The target, an anti-anti-sigma factor from Vibrio (possibly a single domain of it): MDCVLNESLDISTVLESVEVYKSWLEKSESSVVLDASKVQRVDAAGIQALASLMVTAQHNKLSIHLTNPPKVLSEGITILGLQKIFDVID

The starting binder, a 117-residue nanobody: QVQLVESGGGLVQSGDSLRLSCTASGRTLLIDTMGWYRQAPGKRRELVADITLIGSTKYADSVKGRFTISRDNTKDTVYLQMNSLKPEDTAVYYCNAETLTGDAEYWGKGTQVTVSS

Here is the predicted structure of the unmutated complex.
Amino acid sequence: MDCVLNESLDISTVLESVEVYKSWLEKSESSVVLDASKVQRVDAAGIQALASLMVTAQHNKLSIHLTNPPKVLSEGITILGLQKIFDVID
Amino acid sequence: QVQLVESGGGLVQSGDSLRLSCTASGRTLLIDTMGWYRQAPGKRRELVADITLIGSTKYADSVKGRFTISRDNTKDTVYLQMNSLKPEDTAVYYCNAETLTGDAEYWGKGTQVTVSS
């Protein structure tokens, strides 16, 4: 299942994003592929919500992958110490 | 450096409802799972319910259908709606929070819930 991330992963979108993420988990049967190519802005709240999606999918035994993370996202993940949660496959 | 403050406990009668709340403050970044544990006299602390940042929930079998956990992420607050309370629900209820990485865990001081027959 291919899922495109919002261009903003920040406090302004986090509530809306959480509902979208929940929907993706409910519809997925075996795998989720997150496409981060549109992401332009991040903050800690947005990255935290995305990390919760990653962890929750793993607990539900879904294969989940983040693809095409731009530098703003990959740097934010590193700054927050969340690299292990985001096992990025290019 | 996270503080958890519970409220809403008290003394009620069998069949009554209570709503607990717990607010996290301080360095709340990276907290993912929040929830409630309870401990009755002479018993081990047990999970009642928890909820993740994106809304995934888990309940103890003994409370399913009677208790509902919910979360307001804009306030870093978790709620436990306890319906159809029974004397066996009598316990100290502790708020708990865990980080995404599992490297830190925080506990509230607890709030007493007493259900008389």
């Amino acid at each position: 299942m291919d899922c495109v991330l919002n261009e903003s992963l920040d406090i302004s979108t986090v509530l809306e994003s959480v509902e979208v993420y929940k929907s993706w988990l409910e519809k997925s049967e075996s795998s989720v592929v997150l496409d981060a190519s549109k992401v332009q802005r991040v903050d800690a709240a947005g990255i935290q919500a995305l990390a919760s999606l990653m962890v929750t999918a793993q607990h539900n035994k879904l294969s989940i992958h983040l693809t095409n993370p731009p530098k703003v996202l990959s740097e934010g993940i590193t700054i927050l110490g969340l690299q292990k949660i985001f096992d990025v496959i290019d | 450096q996270v503080q958890l403050v519970e409220s809403g406990g008290g003394l009620v009668q069998s069949g009554d409802s209570l709503r607990l709340s717990c607010t996290a403050s301080g360095r709340t970044l990276l907290i993912d799972t929040m929830g409630w544990y309870r401990q009755a006299p002479g018993k081990r602390r047990e999970l009642v319910a928890d909820i993740t940042l994106i809304g995934s929930t888990k309940y103890a079998d003994s409370v399913k259908g009677r208790f509902t956990i919910s979360r307001d992420n804009t306030k870093d607050t978790v709620y436990l709606q306890m319906n159809s309370l029974k004397p066996e629900d009598t316990a100290v209820y502790y708020c708990n929070a865990e980080t995404l990485t599992g490297d830190a865990e925080y506990w509230g001081k607890g709030t007493q819930v007493t259900v008389s027959s």

The site lay on a largely helical face of the target, around Q48 and S52. From the binder's CDR1, L29 rested on target A44 and L30 on target L82, while the backbone of I31 hydrogen-bonded to target Q48 and D32 to target S52. From CDR2, L53 and I54 covered a patch that included target V18, A49, S52 and T56. Binder L100, in CDR3, lay against target Q48, A51, S52 and L82, and framework residue T74 met target L15.

Residues are numbered sequentially along each chain, not by an antibody scheme, and all substitutions are in the binder. Every structure and every verdict on binding here was computed, not measured.

## Mutant 1: L53→M/I54→V

Binder L53 lay against target Q48, A49 and S52, and its neighbour I54 against target V18, S52, L53 and T56. Changing them together was predicted to be harmless, with no real gain, and the starting design was kept. M53 held on to target Q48 and A49, while the shorter V54 met target Y21, S52 and T56. Both remained aliphatic, which may explain why the patch tolerated the rearrangement.

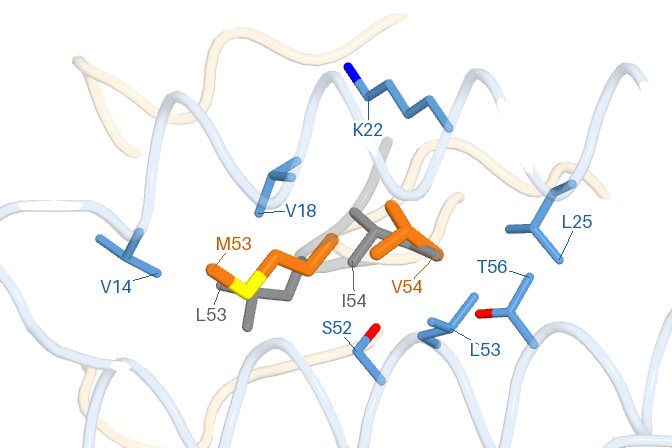
L53→M/I54→V near target V18, S52, L53 and T56, with old side chains in gray, new ones in orange and target residues in blue. Throughout, dashed lines are the polar contacts of just the one model drawn; the description keeps to bonds found in a majority of the models.

## Mutant 2: L29→Y

Binder L29 made its contact with the small target residue A44. Tyrosine in its place was predicted to diminish binding and was not kept. The model could not place this mutant reliably, so there were no new contacts to read. A rigid ring may have been awkward in the loop as it then stood, but that is conjecture.

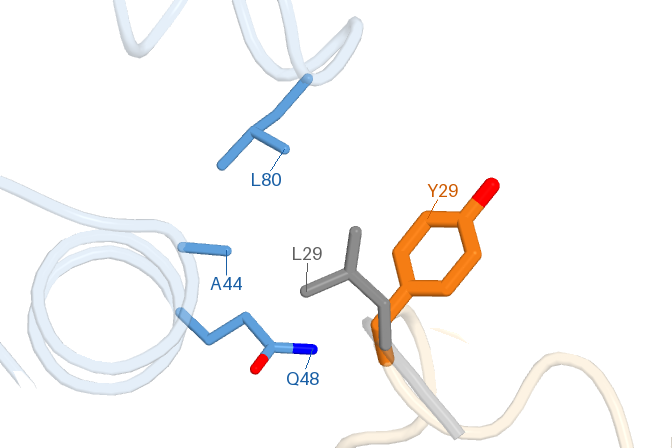
L29→Y beside target A44, Q48 and L80.

## Mutant 3: L29→M/L30→K

These adjacent binder leucines rested on target A44 and L82, respectively. Predicted binding was essentially unchanged, and the starting design stayed. M29 touched target A44 and Q48 and made a backbone hydrogen bond to Q48, whereas K30 only grazed target Q48 and L80. Binder I31 lost its own backbone bond to Q48, and binder L53 left target A49. The loop seems to have traded one hold for another of similar worth.

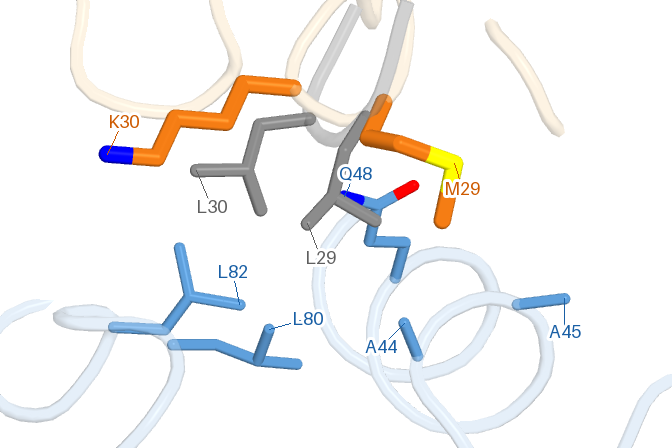
L29→M/L30→K with target A44, Q48, L80 and L82.

## Mutant 4: L53→I/T101→R

Binder L53 sat on target Q48, A49 and S52, while T101 in CDR3 brushed target G81, L82 and I85. The pair of substitutions was predicted to be harmful and was dropped. No dependable pose emerged. Isoleucine branches closer to the backbone than leucine, and arginine would bring a long, charged side chain toward a mostly nonpolar patch. Either could have been responsible.

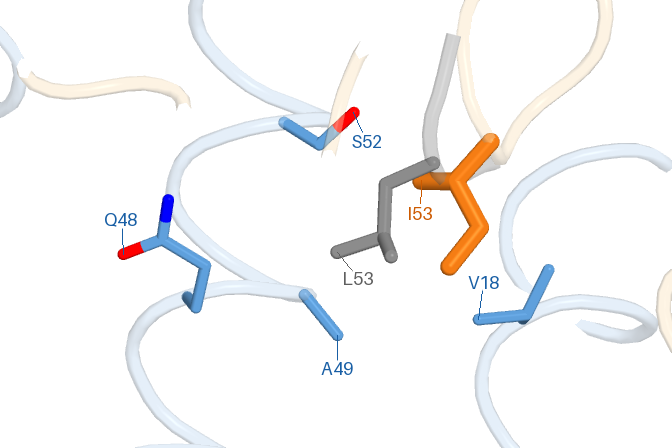
L53→I among target V18, Q48, A49 and S52.

## Mutant 5: I31→Q/D32→T

Binder I31 and D32 supplied hydrogen bonds to target Q48 and S52, the former through its backbone. Replacing both was predicted to diminish binding, leaving the starting design in place. The modelled arrangement was too uncertain to interpret. A backbone bond can survive a change of side chain, so the loss of the aspartate is a natural suspect, although this mutant did not separate the two.

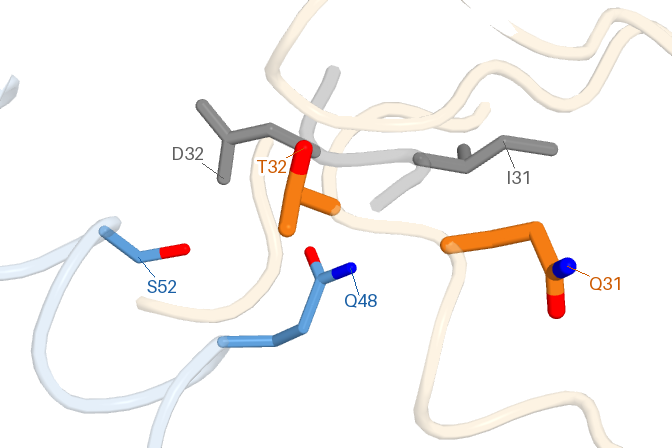
I31→Q/D32→T facing target Q48 and S52.

## Mutant 6: G55→L/K58→R

Neither G55 nor K58, both in the binder's CDR2, had a consistent contact with the target. Together the substitutions were predicted to boost binding, and this mutant became the best design so far. L55 reached target V18, R58 still had no stable partner, and binder L29 came away from target A44. Extra nonpolar contact with the valine is a plausible reason, but neither substitution was tested alone.

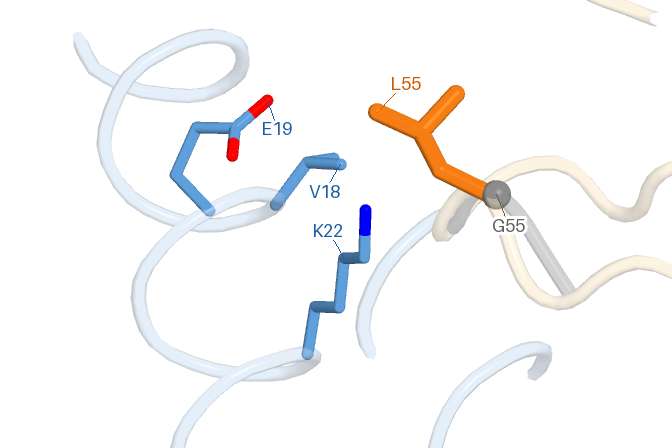
G55→L near target V18, E19 and K22.

## Mutant 7: L53→Y/I54→Y

In the best design so far, binder L53 touched target Q48 and S52, and I54 was nestled among target V18, Y21, S52, L53 and T56. Two tyrosines here were predicted to be harmful and were not carried forward.

Y54 kept most of those partners, reached target L25 and hydrogen-bonded to the backbone of target A49, but Y53 only skimmed target S52. Elsewhere, binder L30, D32 and D50 gained contacts with target Q48, V55 and H59, respectively, while binder L55 left target V18 and L100 left target S52. The rings may have shifted the whole binder into a poorer fit, which the added contacts did not repay.

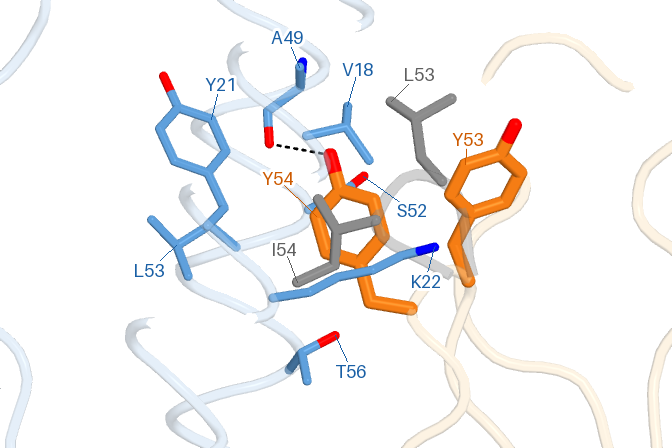
L53→Y/I54→Y against target V18, Y21, A49, S52, L53 and T56.

## Mutant 8: L29→F

By this stage binder L29 had only a glancing contact with target Q48 and L80. The prediction for phenylalanine was diminished binding, so leucine stayed. F29 nonetheless lay against target Q48 and made a backbone hydrogen bond to it. These contacts do not explain the loss. As with tyrosine, the ring may have suited this version of the loop poorly.

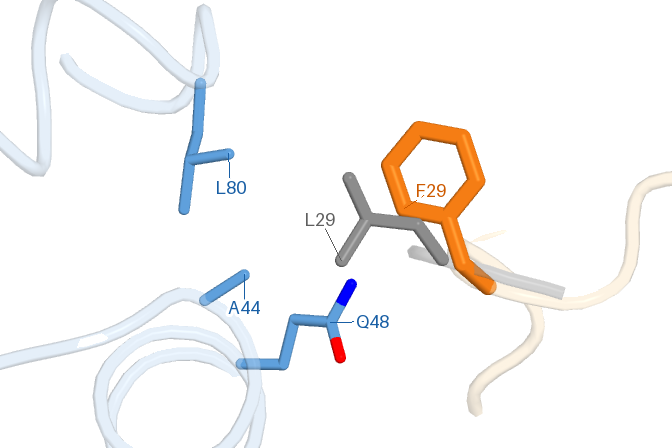
L29→F alongside target A44, Q48 and L80.

## Mutant 9: L29→M/L30→G

Binder L29 still grazed target Q48 and L80, and L30 rested on target L82. This combination was predicted to be helpful and became the best design so far. M29 only brushed target Q48, while G30 gave up the contact with L82 and hydrogen-bonded to Q48 through its backbone. Glycine can adopt backbone angles that other residues disfavor, so it may have let the loop settle more comfortably. Its contribution was not separated from that of the methionine.

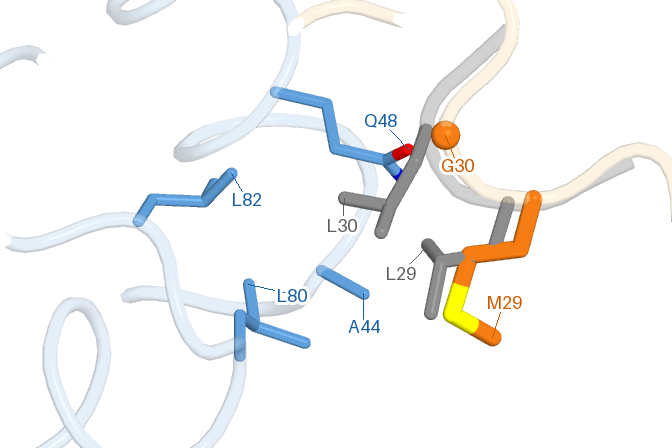
L29→M/L30→G with target A44, Q48, L80 and L82.

## Mutant 10: L100→S

Binder L100 pressed against target Q48, A51, S52 and L82. Exchanging it for a small polar residue was predicted to boost binding, and S100 joined the best design so far.

The serine made only light contact with target Q48, A51, V55, L82 and I85, but other parts of the binder engaged more closely. D32 gained target V55, T52 hydrogen-bonded to target T56, and binder L53 made a backbone hydrogen bond to target S52, although L55 lost target V18. The leucine had perhaps acted as a wedge, holding the neighbouring loops off the helix.

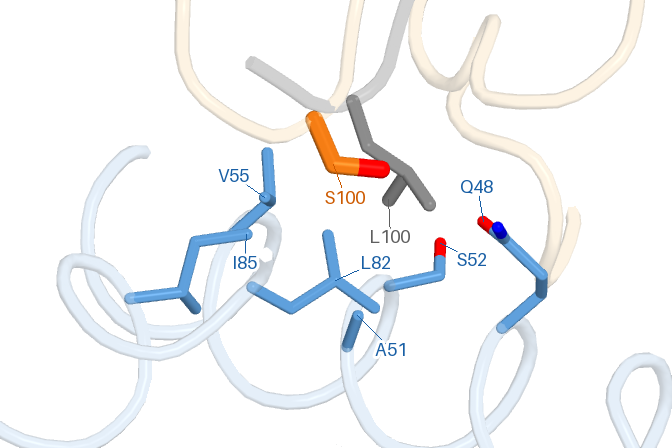
L100→S opposite target Q48, A51, S52, V55, L82 and I85.

## Mutant 11: D32→I/T33→Q

Binder D32 hydrogen-bonded to target S52 and lay against both it and V55, while T33 touched target H59. The double substitution was predicted to be very harmful and was discarded. It yielded no trustworthy pose. Isoleucine's side chain cannot accept a hydrogen bond from serine, which offers one explanation, but the longer glutamine may also have fitted badly.

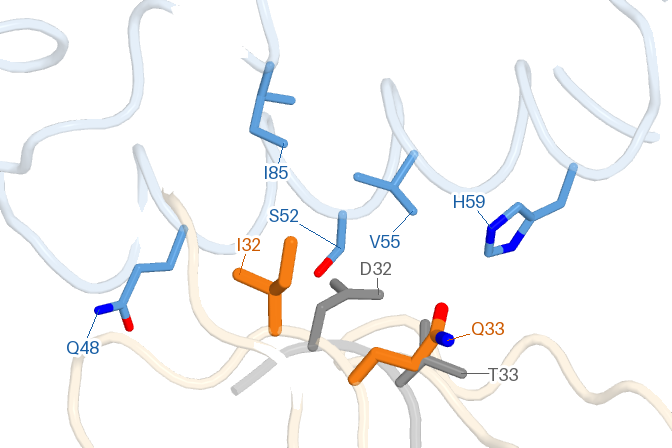
D32→I/T33→Q near target Q48, S52, V55, H59 and I85.

## Mutant 12: D32→N

Here binder D32, the partner of target S52 and V55, was changed alone, to a neutral residue of almost the same shape. Predicted binding fell sharply, and aspartate was retained.

N32 kept the hydrogen bond to target S52 but lost V55. Binder L53 also lost its backbone bond to S52, S56 left target T56, and T101 left target I85, with only the return of L55 to target V18 in exchange. The carboxylate probably did more than supply a hydrogen bond: its charge or its two accepting oxygens may have helped position the surrounding loops.

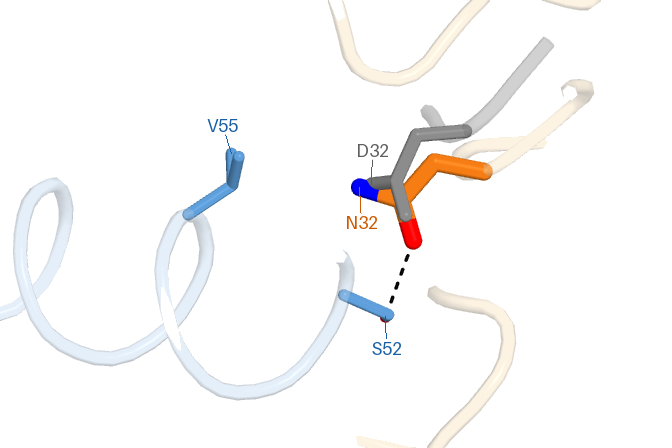
D32→N beside target S52 and V55.

## Mutant 13: G30→D

Binder G30 now made just a faint contact with target Q48. Aspartate there was predicted to diminish binding greatly, so glycine remained. With no reliable pose, the cause was uncertain. Any side chain would restrict the backbone, and this one would also place a charge near the target's leucines.

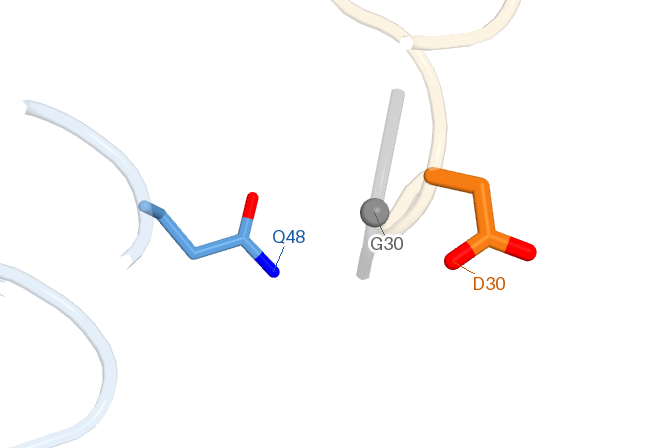
G30→D next to target Q48.

## Mutant 14: G30→M

The same binder glycine, lightly touching target Q48, was next given a flexible nonpolar side chain. This too was predicted to be very harmful and was not adopted. M30 reached target L82, as the original leucine had, and M29 gained a backbone hydrogen bond to target Q48, so the contacts did not account for the result. Since charged and nonpolar replacements both fared badly, glycine's small size or backbone freedom was probably what mattered.

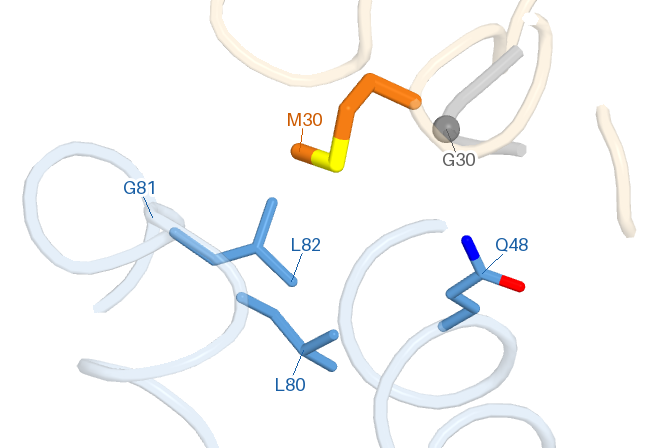
G30→M among target Q48, L80, G81 and L82.

## Mutant 15: S56→W

Binder S56 touched only target T56. Tryptophan was predicted to be helpful, and this mutant took over as the best design so far. W56 kept that contact and spread across target K22, L25, E26 and N60. The broad indole ring probably covered surface that serine had left exposed, including the leucine and the nonpolar stems of the charged side chains.

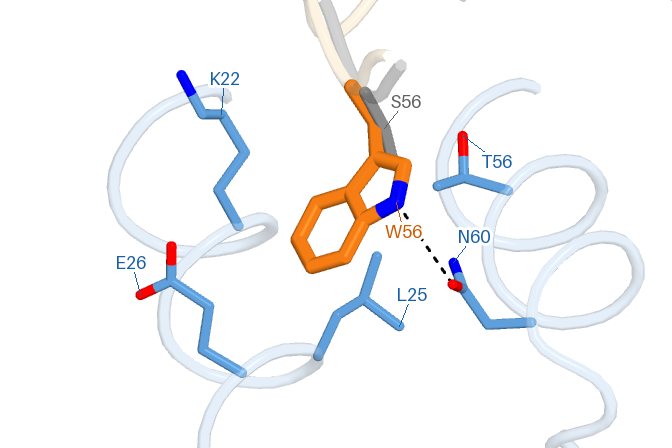
W56, replacing S56, with target K22, L25, E26, T56 and N60.

## Mutant 16: T52→P

Binder T52 formed a hydrogen bond with target T56. Proline brought a large predicted loss of binding and was rejected. The complex could not be modelled with confidence. Proline lacks both the hydroxyl and the backbone NH of threonine, so it may have broken that bond, distorted CDR2, or both.

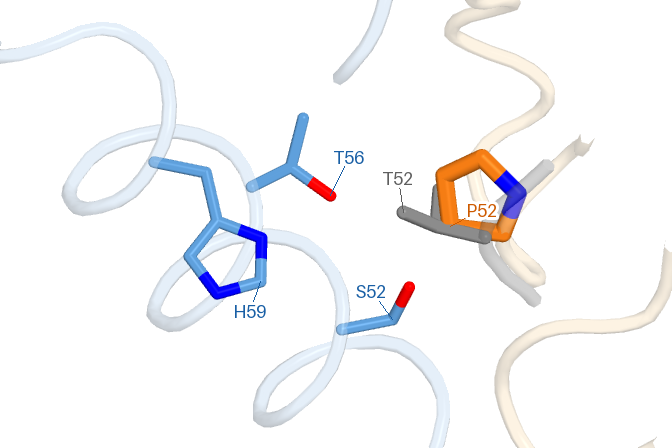
T52→P near target S52, T56 and H59.

## Mutant 17: M29→F/E98→K

Binder M29 lay against target Q48, and E98 in CDR3 had no lasting target contact. The pair was predicted to be harmless but no improvement, and the best design so far stood. F29 touched target A44, Q48 and L80, while K98 remained unengaged. Phenylalanine had fared worse in mutant 8. The neighbouring glycine may now have made room for it, though other residues also differed and K98 could have offset a cost.

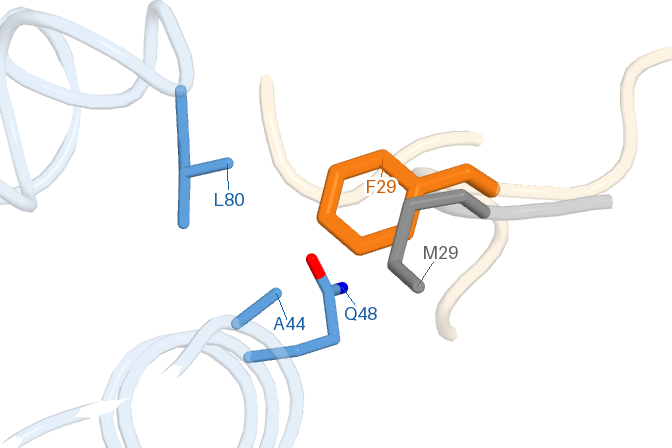
M29→F beside target A44, Q48 and L80.

## The resulting design

The best design overall was mutant 15, carrying L29→M/L30→G/G55→L/S56→W/K58→R/L100→S: QVQLVESGGGLVQSGDSLRLSCTASGRTMGIDTMGWYRQAPGKRRELVADITLILWTRYADSVKGRFTISRDNTKDTVYLQMNSLKPEDTAVYYCNAETSTGDAEYWGKGTQVTVSS

It was predicted to bind far better than the starting nanobody, and its interface was modelled with confidence.

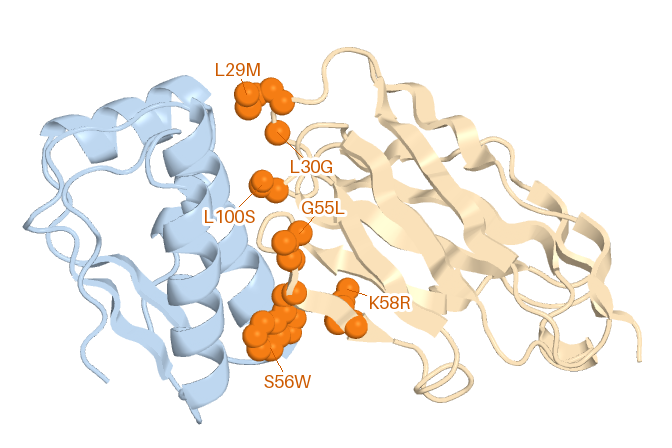
The whole final complex, with the target in pale blue, the binder in pale orange and side chains that differ from the start as orange spheres.

## What the predictions favor

The modelled interface centred on the target helix running from Q48 to N60. Target S52 was its hub, hydrogen-bonded to binder D32 and to the backbones of binder L53 and I54. The predictions favored aspartate at 32, where even asparagine was costly, and threonine at 52, bonded to target T56. Aliphatic side chains suited binder positions 53 and 54, with I54 lying among target V18, Y21, A49, L53 and T56. A large aromatic residue suited binder position 56, toward target K22, L25 and E26.

Small residues were favored at two binder positions: glycine at 30 and serine at 100. Methionine served at 29, against target Q48. Around the edge, binder T33 and R58 met target H59, T101 met target K84 and I85, and D103 formed a salt bridge with K84, though none was tested alone.

The predictions argued against replacing binder G30 or D32, and against proline at 52, paired tyrosines at 53 and 54, or leucine at 100. Aromatic rings at 29 brought no predicted benefit. Added contacts were not enough in themselves, and the favored side chains seemed to be those that let the loops sit closely on the central helix.